Side-chain swaps in a minibinder against a DUF2247 protein

The target is a DUF2247 domain-containing protein from Amycolatopsis.

Target sequence: MSDSDLVKFRIPASFVTDKVALTPAEAAYGFEHGWLTPDDVVKVALAAYEAFAAIPDTFEELALLLSDDYYRVPDLLSALPLREEKEEARVWFFLALAWVYDHKDSYADPLETVEMISADFGYPEGGRALLRFTPVDDDRPAGTESMYERWLEYIQRTKADLSKRTIGN

Starting binder sequence: NRRELVISFHLAYFQGYDNLADFVRDFAEETDDDELRELARDVIEAGDADEDARERALERFLRAILR

Predicted structure:
Amino acid sequence: MSDSDLVKFRIPASFVTDKVALTPAEAAYGFEHGWLTPDDVVKVALAAYEAFAAIPDTFEELALLLSDDYYRVPDLLSALPLREEKEEARVWFFLALAWVYDHKDSYADPLETVEMISADFGYPEGGRALLRFTPVDDDRPAGTESMYERWLEYIQRTKADLSKRTIGN
Amino acid sequence: NRRELVISFHLAYFQGYDNLADFVRDFAEETDDDELRELARDVIEAGDADEDARERALERFLRAILR
Repeated sequence: MSDSDLVKFRIPASFVTDKVALTPAEAAYGFEHGWLTPDDVVKVALAAYEAFAAIPDTFEELALLLSDDYYRVPDLLSALPLREEKEEARVWFFLALAWVYDHKDSYADPLETVEMISADFGYPEGGRALLRFTPVDDDRPAGTESMYERWLEYIQRTKADLSKRTIGN
Repeated sequence: NRRELVISFHLAYFQGYDNLADFVRDFAEETDDDELRELARDVIEAGDADEDARERALERFLRAILR
């Protein structure tokens, strides 16, 4: 979790891998922001073996780590080249919104939480329809029910899009 | 290839203990190494235990394979 973020969350590996198979850069991004523990990174690396045709040697090494070796995770991730933070941030924005959607009972105002997460991520384009004061180009009624519908649609569409990156789709 | 074997067991654990136990049982039936067979049995028997005990049994087994 970044110290400056409005919303603090931790997302367990089981939730992450249910929604998307992360690339090594995306796993590194989540670890650096405090959203994944070393244990979570290892589980994400294992999931990559099912999802992608080619795995870098460093990610293979992560998949071999046992609990006494978890101290090595920061150094192994720092060896991966960071390519584009925009793509990694887009995936983690999706994960954060999916997490809040599935755990709405843990948030006093889920729609406000979405707005705070959007601010933390710099107002991503894909999230504009989820901001209460942003005009939307559809004919649905204004109001809370329409906002939750757009939220679910965003999650479903983005999950489907991200699933196209895997071997089996 | 010991690394690929360890990754396969580790992945099966992530997928569910029944999957892991099936792979480990097959390994135990074919290995000539008495230590690995005993550790494999410990993994299988840990299926009735809590998660911490399961992880410890698996870790002892996988470290022995990589040794």

All structures and binding effects described here are computed predictions, not measurements.

What happens with serine in place of the binder's Val6? Prediction: The swap is severely damaging. Val6, in the first helix, rests against the target's Leu64, and with serine no reliable binding pose emerges. A small polar side chain probably covers that leucine poorly.

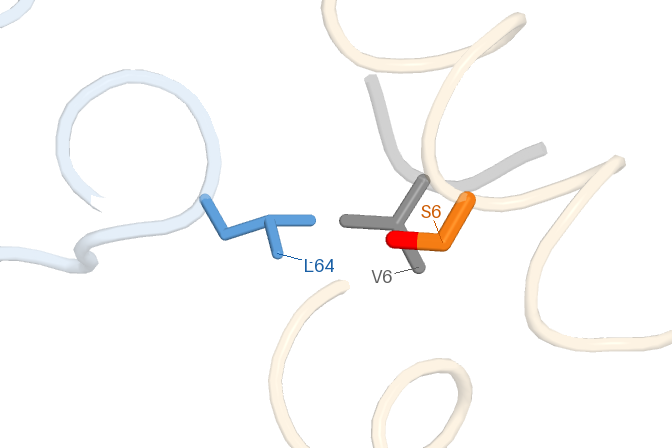
Serine in place of Val6 near target Leu64, overlaid on the earlier pose, with the old side chain gray, the new one orange and target residues blue. Here and below, any dashes link polar atoms that lie close in one sampled model; a bond that most other predictions lack is treated as absent in the text.

How does a candidate with glutamate in place of the binder's Arg3 fare? Prediction: The modelled interface deteriorates sharply. Arg3 forms salt bridges with the target's Glu60 and Glu61 and lies against its Leu64. The candidate cannot be placed with confidence, plausibly because reversing the charge turns attraction into repulsion.

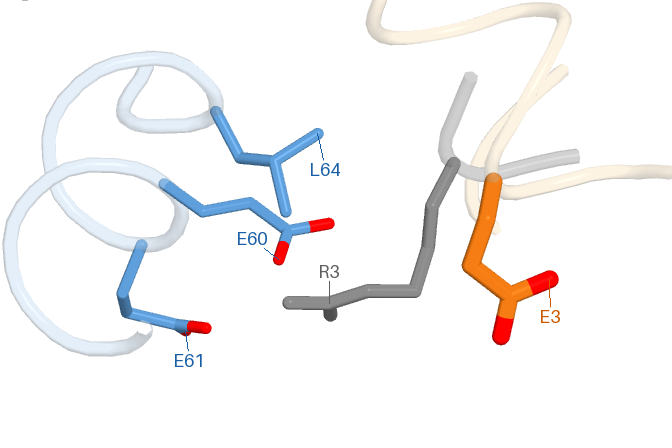
Glutamate in place of Arg3, overlaid on the earlier pose, with target Glu60, Glu61 and Leu64.

What if the binder takes alanine in place of Ile7, tyrosine in place of Glu59 and valine in place of Leu62? Prediction: The combination is highly damaging. Ile7 meets the target's Tyr49 and Leu64. From the fourth helix, Glu59 and Leu62 both touch target Leu66, and Glu59 also hydrogen bonds to target Ser67. No dependable pose remains, and no single swap can be blamed.

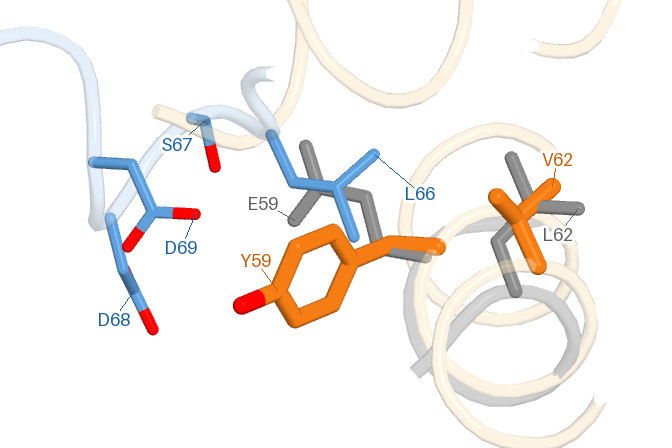
Tyrosine in place of Glu59 and valine in place of Leu62, overlaid on the earlier pose, with target Leu66, Ser67, Asp68 and Asp69.

What does proline in place of the binder's Asp50 do? Prediction: The swap is advantageous, and this candidate becomes the best design so far. Neither residue makes lasting contact with the target from this loop, so contacts at this position do not explain the gain. Proline restricts backbone motion and may steady the binder's fold.

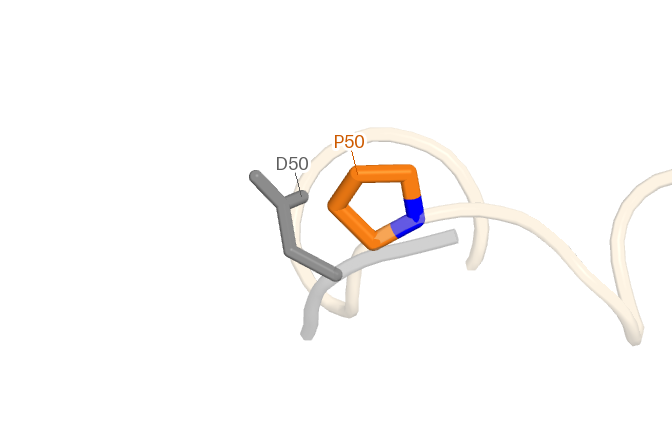
Proline in place of Asp50, with no target residue near enough to draw.

With Pro50 kept, what follows from arginine in place of the binder's Leu62? Prediction: The modelled interface deteriorates greatly. Leucine makes a nonpolar contact with the target's Leu66, whereas the arginine candidate finds no convincing pose. A long, charged side chain seems a poor partner for that leucine.

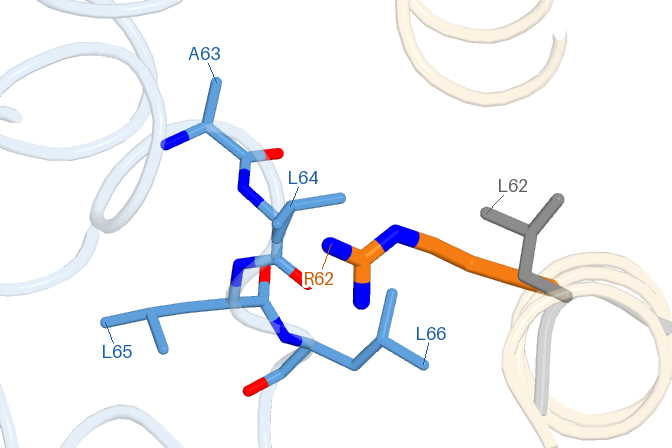
Arginine in place of Leu62, overlaid on the earlier pose, with target Ala63, Leu64, Leu65 and Leu66.

What is the effect of leucine in place of the binder's Ile7? Prediction: The swap is damaging. Both isomers touch the target's Tyr49, Ala63 and Leu64, so the contacts give no clear cause. Isoleucine branches closer to the backbone and may fill this space more snugly.

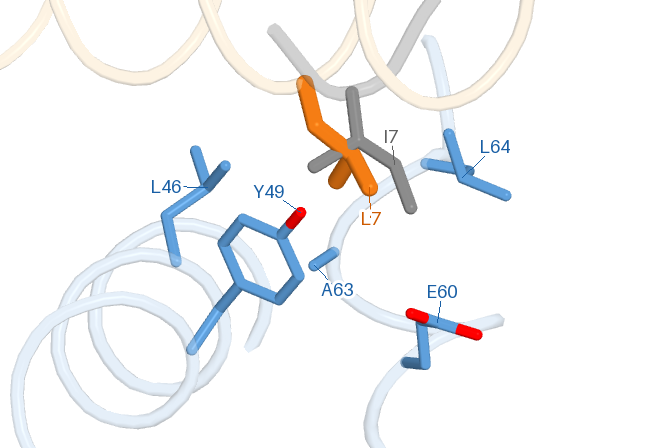
Leucine in place of Ile7, with target Leu46, Tyr49, Glu60, Ala63 and Leu64.

What about lysine in place of the binder's His10? Prediction: The modelled interface improves, making this the best design so far. Histidine lies against the target's Leu46 and hydrogen bonds to the backbone of its Ala63. Lysine keeps both interactions and adds a bond to the backbone of target Leu65. Its flexible chain and terminal amine are likely well suited to reaching backbone carbonyl oxygens.

Elsewhere, binder Ile7 loses touch with target Ala63, and binder Gln15 loses its hydrogen bond to target Glu50. Binder Glu59 also no longer sits close to the like charge of target Asp68, which may help.

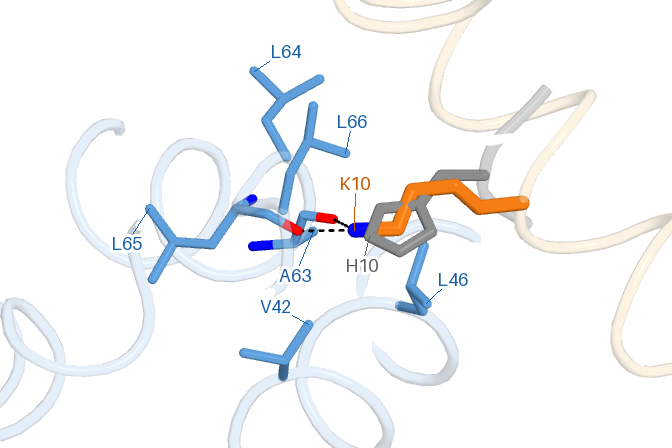
Lysine in place of His10, with target Val42, Leu46, Ala63, Leu64, Leu65 and Leu66.

Starting from the binder with Pro50 and Lys10, how does isoleucine in place of Lys10 fare? Prediction: It is very damaging, and the binder's position becomes uncertain. Isoleucine is nonpolar enough to suit the target's Leu46, but its side chain cannot replace lysine's hydrogen bonds to the target backbone. Those bonds appear to be important anchors.

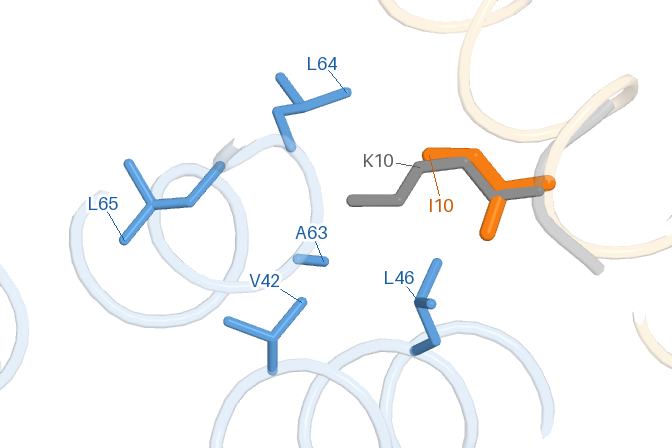
Isoleucine in place of Lys10, with target Val42, Leu46, Ala63, Leu64 and Leu65.

What comes of tyrosine in place of the binder's Leu62? Prediction: The modelled interface deteriorates, though less than with arginine. Tyrosine still touches the target's Leu66, as leucine does. Its ring may supply the nonpolar surface this spot needs while fitting less neatly.

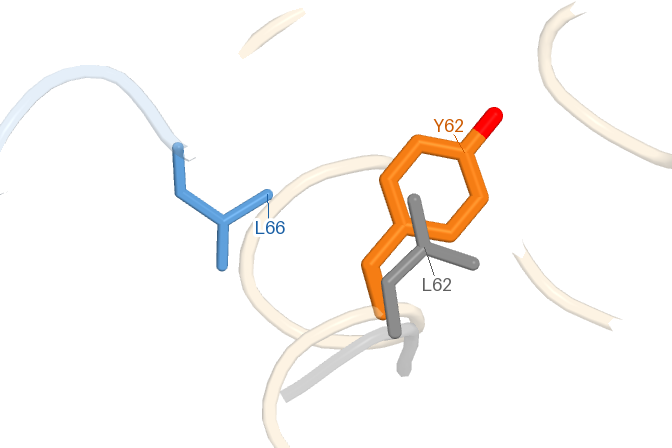
Tyrosine in place of Leu62, with target Leu66.

How does the complex respond to glutamate in place of the binder's Lys10? Prediction: The swap is damaging. Glutamate stays against the target's Leu46 but loses the backbone bonds to its Ala63 and Leu65, as expected for a carboxylate with no hydrogen to donate. Binder Gln15 regains its bond to target Glu50, which may partly explain why glutamate costs less than isoleucine.

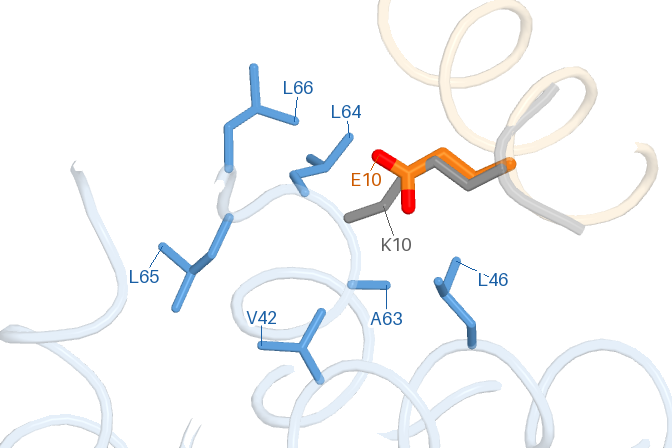
Glutamate in place of Lys10, with target Val42, Leu46, Ala63, Leu64, Leu65 and Leu66.

What if the binder has glutamine in place of Glu4, isoleucine in place of Val6 and tyrosine in place of Lys10? Prediction: The modelled interface deteriorates severely. Beforehand, Glu4 only grazes the target's Tyr49, Val6 meets its Leu64, and Lys10 bonds to its backbone. Afterwards there is no trustworthy pose. Losing lysine is a plausible cause, but the three effects cannot be separated.

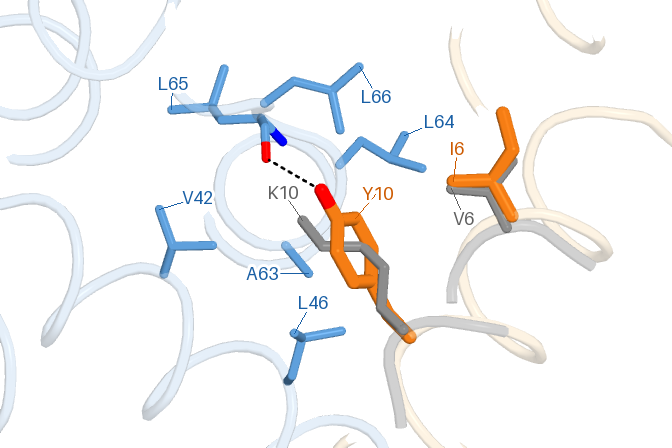
Tyrosine in place of Lys10 and isoleucine in place of Val6, with target Val42, Leu46, Ala63, Leu64, Leu65 and Leu66.

What does lysine in place of the binder's Glu59 bring? Prediction: The swap is damaging. Lysine keeps the contact with the target's Leu66 and forms salt bridges with its Asp68 and Asp69. However, it gives up glutamate's close fit against target Ser67, including hydrogen bonds to both side chain and backbone. Those bonds seem worth more than the new charge pairs.

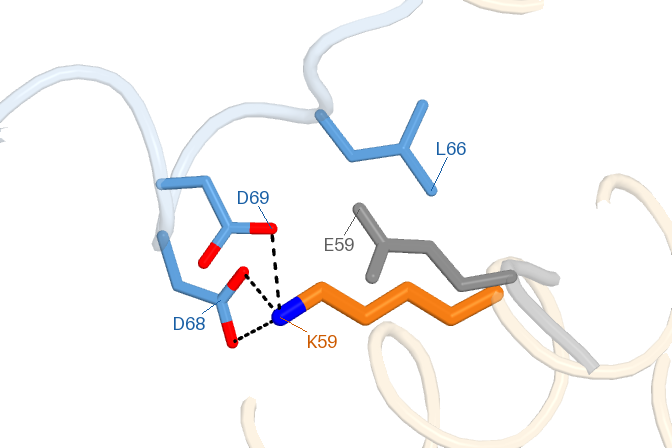
Lysine in place of Glu59, with the earlier binder overlaid on the new pose, beside target Leu66, Asp68 and Asp69.

How does a binder with tyrosine in place of Glu4, valine in place of Lys10 and phenylalanine in place of Gln15 fare? Prediction: Together the swaps are strongly damaging, and the binding arrangement is left unresolved. Glu4 and Gln15 merely brush the target's Tyr49 and Glu50, respectively, while Lys10 makes backbone bonds that valine cannot. That points toward position 10, although the new aromatic rings could also contribute.

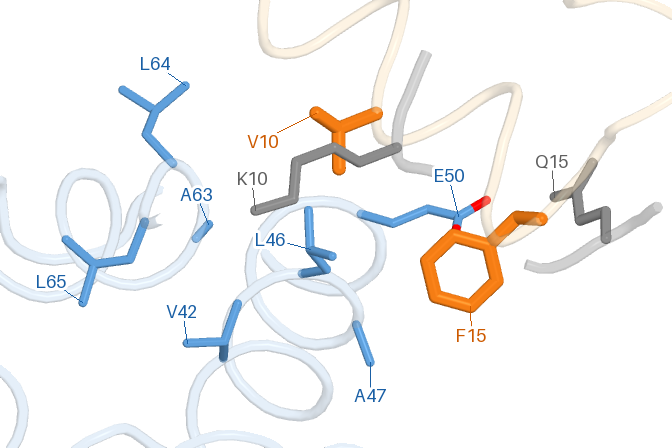
Valine in place of Lys10 and phenylalanine in place of Gln15, with target Val42, Leu46, Ala47, Glu50, Ala63, Leu64 and Leu65.

What happens with glutamine in place of the binder's Leu11? Prediction: The modelled interface deteriorates drastically. Leucine nestles against the target's Leu46 and Glu50, but glutamine holds no stable contact, and the binder shifts. Binder Arg3 leaves target Glu61 and Leu64 for Tyr49 and the Glu50 backbone, while binder Ile7 also loses Leu64. A nonpolar residue at position 11 apparently helps keep the whole first helix aligned.

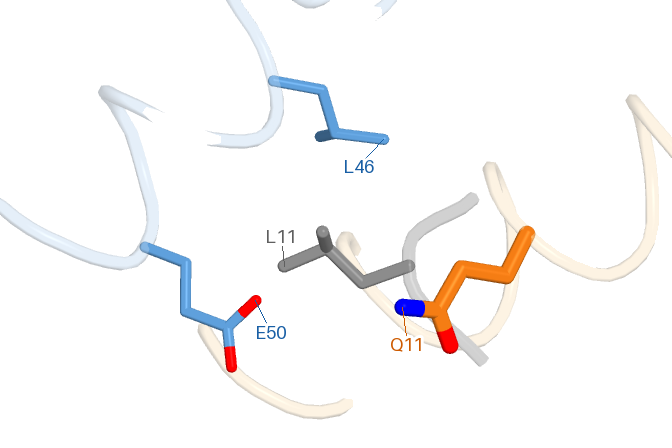
Glutamine in place of Leu11, with target Leu46 and Glu50.

What results from histidine in place of Ser8, isoleucine in place of Leu11 and isoleucine in place of Ala53 in the binder? Prediction: The combination is advantageous and becomes the best design so far. Ile11 retains leucine's contacts with the target's Leu46 and Glu50. His8 just reaches target Tyr49, where serine had no lasting contact, and position 53 in the fourth helix has no regular target partner before or after. Binder Ile7 gains a contact with target Glu60. Subtly better packing could explain the gain, but no one swap can take the credit.

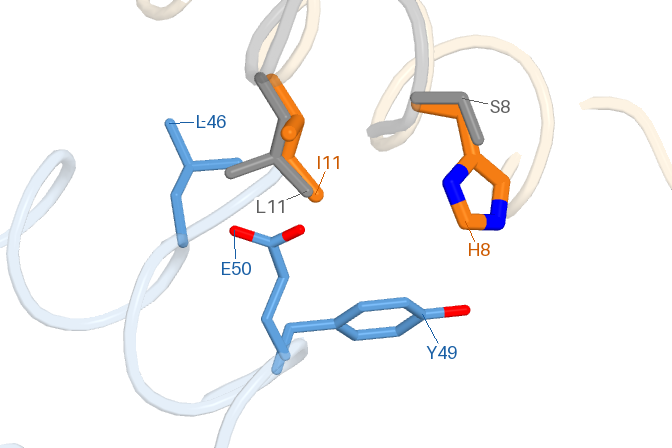
Isoleucine in place of Leu11 and histidine in place of Ser8, with target Leu46, Tyr49 and Glu50.

With those three swaps carried forward, what does lysine in place of the binder's Glu4 do? Prediction: The swap is tolerated, with essentially no change, and the best design so far keeps Glu4. Either residue only skims the target's Tyr49, so charge probably matters little at this edge.

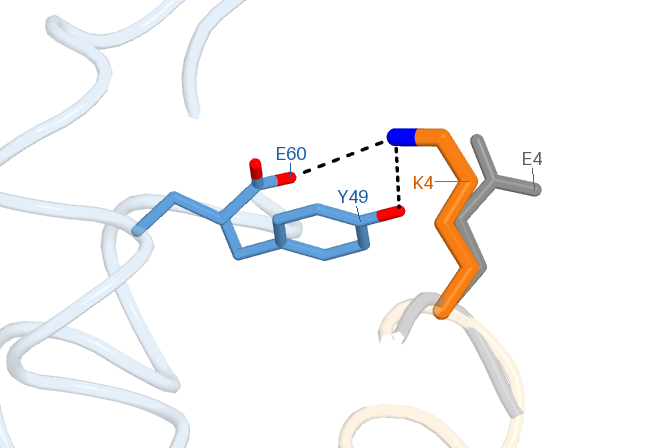
Lysine in place of Glu4, with target Tyr49 and Glu60.

The best design overall carries His8, Lys10, Ile11, Pro50 and Ile53. Its interface is modelled with confidence and is predicted to be far better than that of the starting binder.

Final binder sequence: NRRELVIHFKIAYFQGYDNLADFVRDFAEETDDDELRELARDVIEAGDAPEDIRERALERFLRAILR

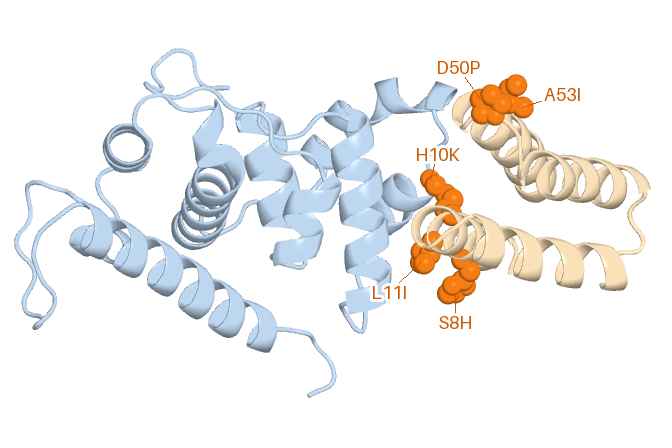
The whole final complex, with the target pale blue, the binder pale orange and side chains that differ from the start as orange spheres.

For this target, the predictions favor a nonpolar stripe along the binder's first helix. Val6 and Ile7 cover target Leu64, with Ile7 also meeting Tyr49, while isoleucine or leucine at position 11 covers target Leu46. Binder Phe14, never varied, extends the stripe to target Lys43. Two positive residues complete this face: Arg3, paired with target Glu61, and Lys10, donating hydrogen bonds to the backbone of target Ala63 and Leu65.

On the binder's fourth helix, the predictions favor leucine at position 62 against target Leu66 and glutamate at 59 to bond with target Ser67. Binder Arg63, also untested, touches target Leu66 and pairs with Asp69. Proline is preferred at binder loop position 50, and position 4 accepts either charge.

In the binder, the predictions argue against polar residues at 6 and 11, negative charge at 3, and acidic or purely nonpolar side chains at 10. They also disfavor leucine at 7, lysine at 59, and arginine or tyrosine at 62.